The target was small ribosomal subunit protein bS18 from Mycoplasmatota.

Target sequence: MAYIKRKKVFAGRRKVCIFCEENQHYVDYKNTELLNKFISATGQIKAKSLTGTCAKHQRKVANAIKRARFMALIPYTIVRARLMSK

Starting minibinder sequence: SEAERAARLARHFKRFLRGGIDAAERYGASQRDVRRIRREVRAITPENLEEGVIATTRHILRAIPKDVSDEDEDAFMREFAAAFRRMMAAIAAQ

This is the structural model for those sequences.
Amino acid sequence: MAYIKRKKVFAGRRKVCIFCEENQHYVDYKNTELLNKFISATGQIKAKSLTGTCAKHQRKVANAIKRARFMALIPYTIVRARLMSK
Amino acid sequence: SEAERAARLARHFKRFLRGGIDAAERYGASQRDVRRIRREVRAITPENLEEGVIATTRHILRAIPKDVSDEDEDAFMREFAAAFRRMMAAIAAQ
């Protein structure tokens, strides 16, 4: 697991980006447990200053979150489309 | 008529998915993945629509190379999401 450091993701990381520290350039959109740590209670993506994430990886996190949200919509949209087709 | 509506719905989703894999190809998906995903789209029927669309959409997203630029990844997602919205509008207009 690319993000496993045996430590809290954000409390000890204000100085460094966890993805840079782990030499990880890919942010997996399927890892919802990880992505949820970058999403605020209001559903907004947390600022990089809060998480310590560098600008490069901040963009990758944002894109991963967008992909995850799109996948979550698909099952509901198919149901809705069937109802509209009746 | 119910069979006709189900067939039209499947055609809408299959058209959407074909557009998605065509876009993925432009953004660097391997030819092996593109051929596999196109076969998956052809196998979608009204009976397996939900499972087929979910699985194929997942495979399209996974086909984008991990090293694609942030700009290209964002462009692909905008294009795919726009195609999805256009499909839904077309279904609603029927």

Binding was never measured; every structure and outcome here is a computed prediction.

The first variant combined E50W and V53Y and was strongly disfavored by the calculation. In the starting design, both binder residues lay against target I78, and V53 also met target I74. The variant could not be placed reliably on the target. Bulky aromatic rings may have crowded this patch, but there were no dependable contacts to confirm that.

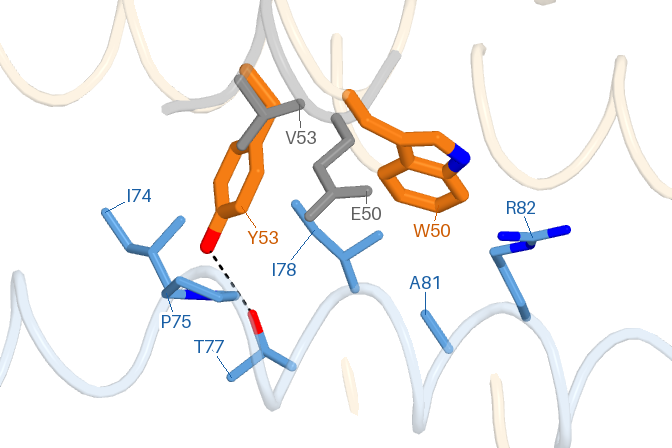
E50W and V53Y with target I74, P75, T77, I78, A81 and R82, with old side chains in gray, new ones in orange and target residues in blue. Each close-up shows one of several predicted models, with close polar atoms joined by dashes; only those that persist from model to model count as bonds in the text.

R62E, on binder helix 3, was favored over the start and became part of the working design. The arginine had held its positive charge close to target K30, whereas the glutamate formed a salt bridge with that lysine. Turning a repulsion into an attraction was the likely source of the gain.

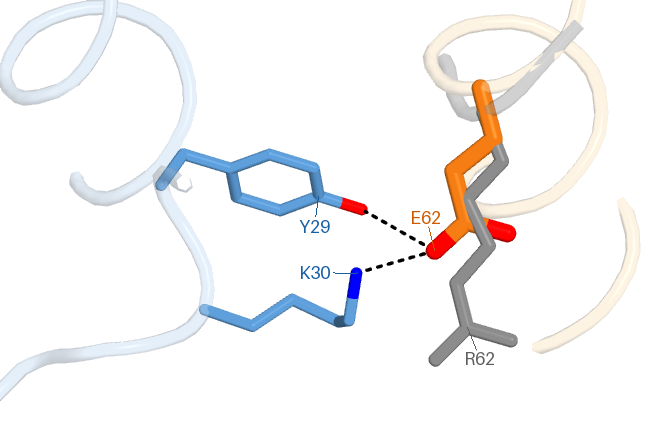
R62E beside target Y29 and K30.

The calculation disfavored T57L with K66L. On helix 3, L57 kept the threonine's contacts with target F70 and M71 and added I74, while binder loop position 66 rested on target Y26 as either residue. The contacts did not explain the decline, and the extra hydrophobic packing did not prevent it.

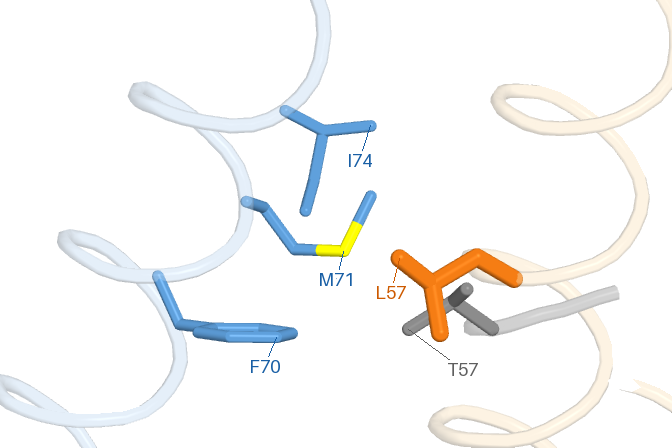
T57L among target F70, M71 and I74.

L49Q and L61Y, both on helix 3, were disfavored together. Binder position 49 stayed at the fringe of the interface. L61 had touched target M71, and the tyrosine reached target R67 and F70 as well. The larger, partly polar ring may have fitted less comfortably, although its effect could not be separated from the glutamine's.

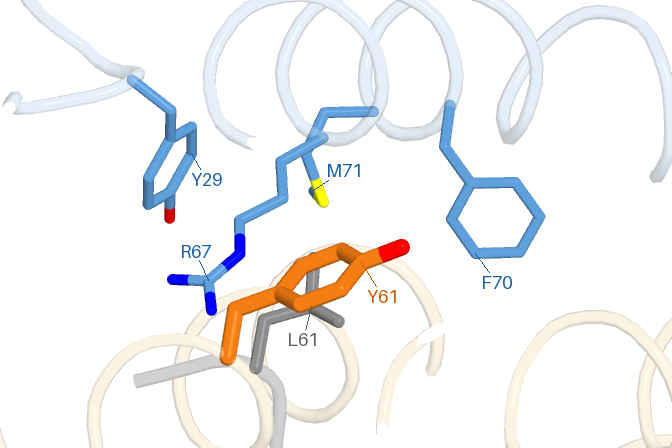
L61Y with target Y29, R67, F70 and M71.

Pairing V53R with F80L gave a strongly disfavored variant. The arginine kept the valine's contact with target I78 and hydrogen-bonded to the backbone of target I74 and P75, while binder L80 still met target F70. Nearby packing shifted: binder F13 traded target I78 for T77, and binder L9 lost target R82. A long, charged side chain in a hydrophobic patch plausibly cost more than its hydrogen bonds returned, though losing the ring at 80 could have contributed.

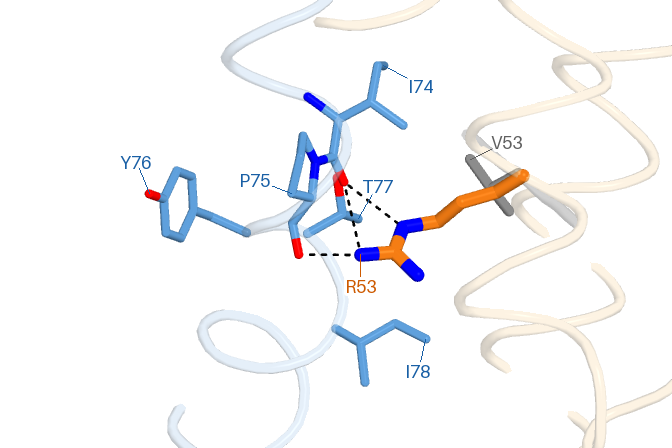
V53R alongside target I74, P75, Y76, T77 and I78.

K66L with D70Y was neither favored nor disfavored, so the working design stood. Binder L66 retained the contact with target Y26. On helix 4, the tyrosine gave up the aspartate's salt bridges to target R59 and K60 and lay against R59 and N63. Binder E73 picked up a bridge to target K60, which may have offset the loss.

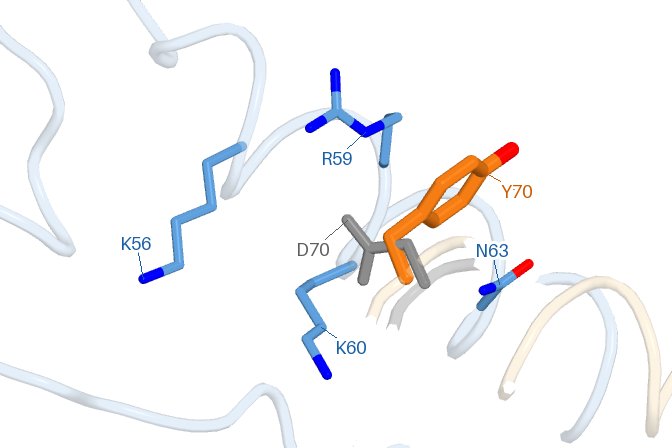
D70Y facing target K56, R59, K60 and N63.

The variant carrying T57N and D70I was disfavored. Binder N57 kept target M71 but lost F70. Binder I70 replaced the aspartate's salt bridges with packing against target K56, R59 and K60, while binder D74 gained a bridge to R59. Since removal of D70 had just been tolerated, the more polar residue at 57 was a reasonable suspect, though it was not tested alone.

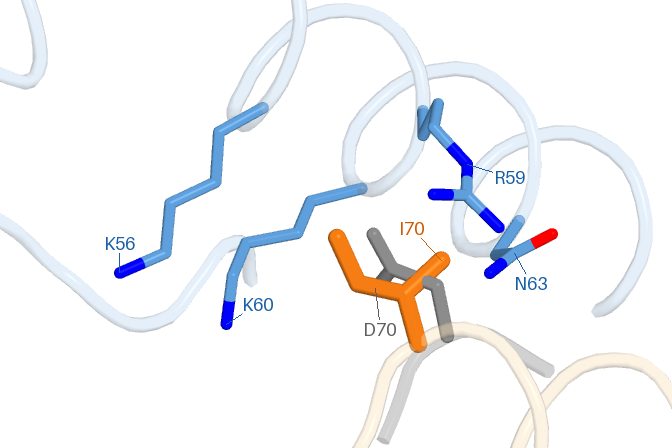
D70I near target K56, R59, K60 and N63.

L9D plus M88H was disfavored by the calculation. Binder L9, on helix 1, had covered target A81 and R82, and binder M88, on helix 4, had covered target T77 and A81. Both replacements only grazed the target, suggesting that the surface around A81 was better served by nonpolar side chains long enough to reach it.

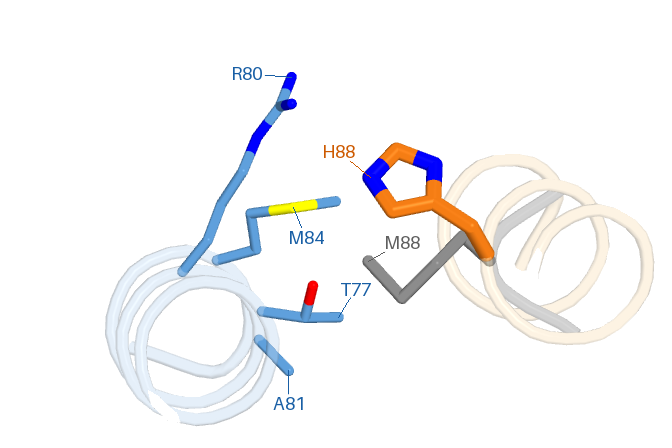
M88H with target T77, R80, A81 and M84.

E50A and V53E together came out disfavored. The alanine nearly lost the contact that binder E50 had made with target I78, and the new glutamate at 53 lay against target I74 and I78. Thinner cover of I78, a carboxylate among isoleucines, or both could account for the result.

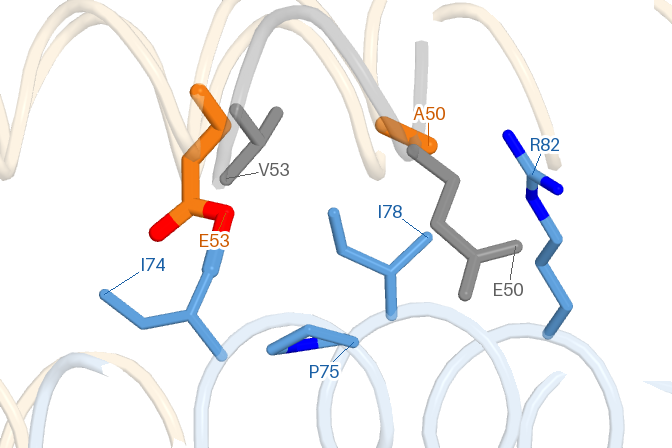
E50A and V53E beside target I74, P75, I78 and R82.

On its own, V53W was disfavored. The tryptophan packed against target I74 and I78 and hydrogen-bonded to the I74 backbone, but its neighbors rearranged: binder T57 exchanged target M71 for I74, and binder F84 lost I74. Together with the other substitutions here, this suggested that compact, nonpolar valine best suited the surrounding packing.

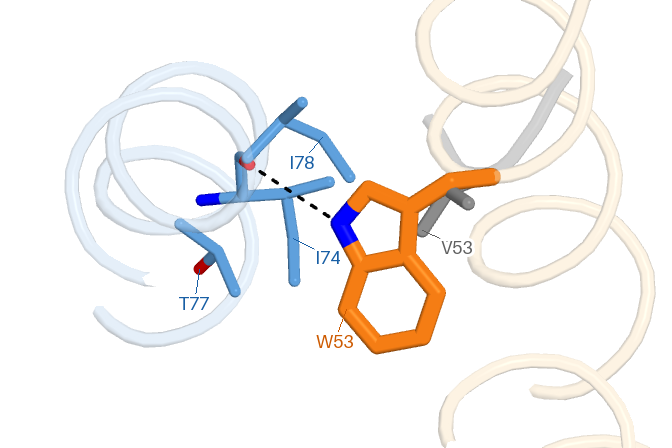
V53W against target I74, T77 and I78.

The calculation favored D70A with E73D, and both joined R62E in the working design. Binder A70 still touched target R59 and K60, without the salt bridges. Binder D73 kept the bridge to target R67 and the packing against N63, but lost the hydrogen bond to N63. The backbone of binder V68 gained a hydrogen bond to target K60, and binder M77 reached target N63. Shorter side chains may have let the loop and the start of helix 4 settle closer to the target.

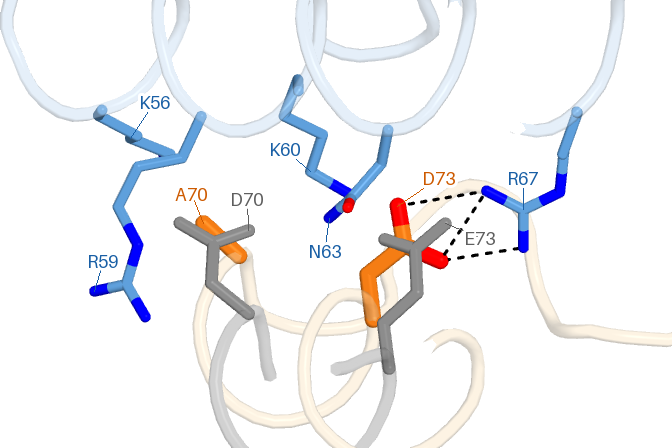
D70A and E73D with target K56, R59, K60, N63 and R67.

E71R made no appreciable difference to the calculation and was not kept. Binder E71 had formed a salt bridge with target R59, which the arginine scarcely reached. That bridge apparently counted for little, perhaps because exposed charges are already well served by water.

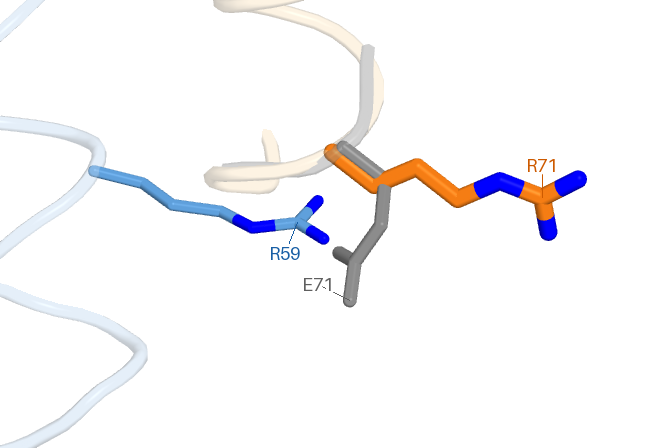
E71R next to target R59.

K66E combined with D73H was disfavored. Binder E66 stayed on target Y26 and formed a salt bridge with target R67, while H73 replaced the aspartate's bridge to R67 with a hydrogen bond and packing. Binder V68 lost its backbone hydrogen bond to target K60, and binder M77 lost target N63 and K66. Those losses may have outweighed the new pairing.

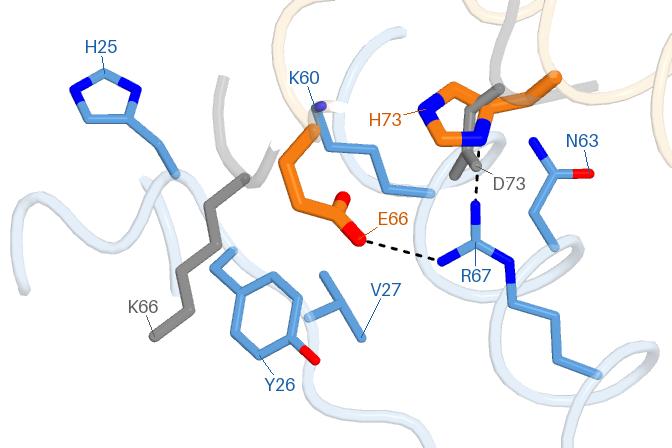
D73H and K66E with target H25, Y26, V27, K60, N63 and R67.

D73H combined with F84N was favored, and both changes entered the working design. Where the aspartate had bridged to target R67, binder H73 packed against and hydrogen-bonded to both N63 and R67. Binder N84 gave up the phenylalanine's packing on target F70 and T77, only brushing T77. Elsewhere, binder E50 gained a salt bridge to target R82, and binder F13 and T57 reached target T77 and I74, respectively, although the V68 bond to target K60 was again among the losses. The binder may have reseated to advantage. Neither change could be credited alone, since the same histidine had been disfavored alongside K66E.

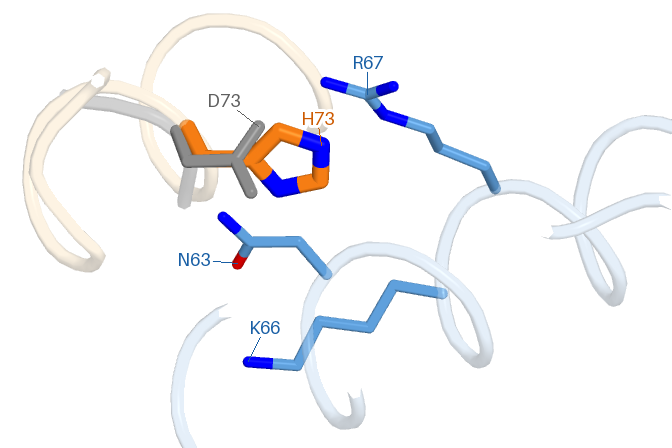
D73H with target N63, K66 and R67, the old binder superimposed on the new pose.

The single change M87H was strongly disfavored. Binder M87 had made only glancing contact with target T77, yet with histidine there the prediction found no trustworthy arrangement of the complex. So slight a contact did not explain so large an effect.

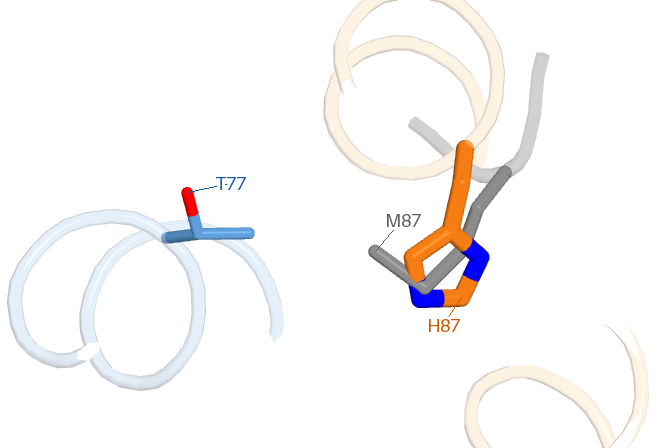
M87H near target T77, the variant superimposed on the earlier design's pose.

The calculation heavily disfavored M77R. Binder M77 had rested on target F70, whereas the arginine lay along target R67 with its charge close to target K66. Binder F16 and T57 also lost target F70, and binder R58 lost target M71. A positive charge beside a basic stretch of the target probably unsettled the central hydrophobic cluster.

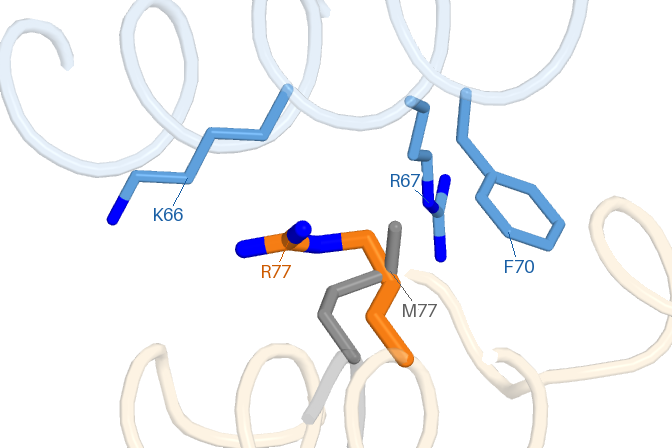
M77R among target K66, R67 and F70.

E62Q with A81V was disfavored by a wide margin. Binder E62 had formed a salt bridge with target K30 and had hydrogen-bonded to and packed against target Y29; the glutamine held no lasting contact. Binder V81 pressed on target F70, which the alanine had hardly reached, and binder L61 lost that ring. A need for the negative charge would agree with the R62E result, but crowding at F70 was also possible.

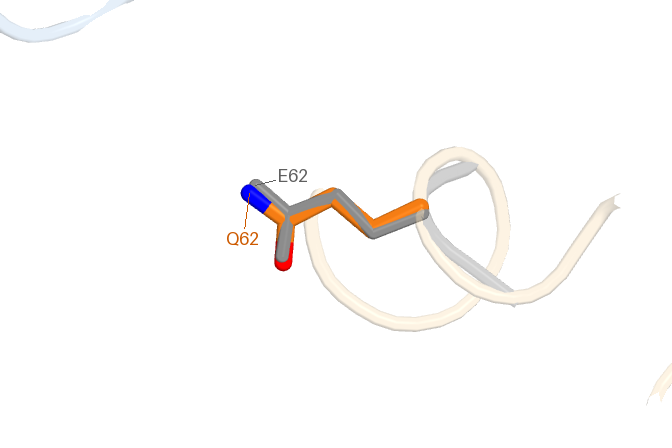
E62Q, the old binder superimposed on the new pose, with no target residue near enough to be drawn.

The best design overall carried R62E, D70A, E73H (by way of aspartate) and F84N. It was strongly favored over the start, and its interface was predicted with confidence.

Final sequence: SEAERAARLARHFKRFLRGGIDAAERYGASQRDVRRIRREVRAITPENLEEGVIATTRHILEAIPKDVSAEDHDAFMREFAAANRRMMAAIAAQ

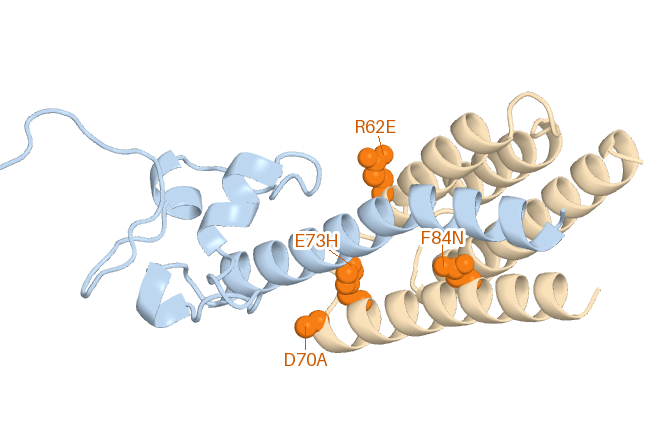
The whole final complex, with the target in pale blue, the binder in pale orange and side chains that differ from the start as orange spheres.

Against this target, the predictions favored a closely fitted, largely hydrophobic center. Binder F16, T57, L61, M77 and F80 surrounded target F70, with T57 and L61 also covering M71. A compact valine at binder 53 suited target I78, and nonpolar binder L9, F13, M88 and I91 covered the target face running from T77 to M84.

At the edges, the predictions favored an acid at binder 62, facing target Y29 and K30, the only gain traced to a single change. Binder E50 and D74 also paired with target R82 and K66, respectively. Not every basic target residue needed an acidic partner: the favored combinations placed a small alanine at binder 70 against target R59, and a hydrogen-bonding histidine at binder 73 against target N63 and R67, the latter together with asparagine at binder 84.

The predictions argued against bulky or charged residues at binder 53, arginine at 62 or 77 next to target lysines, histidine at 87, and polar replacements at 9 and 88 together. Larger side chains often added contacts in variants that were nonetheless disfavored, so the modelled fit of the whole interface was a better guide than the reach of any one residue.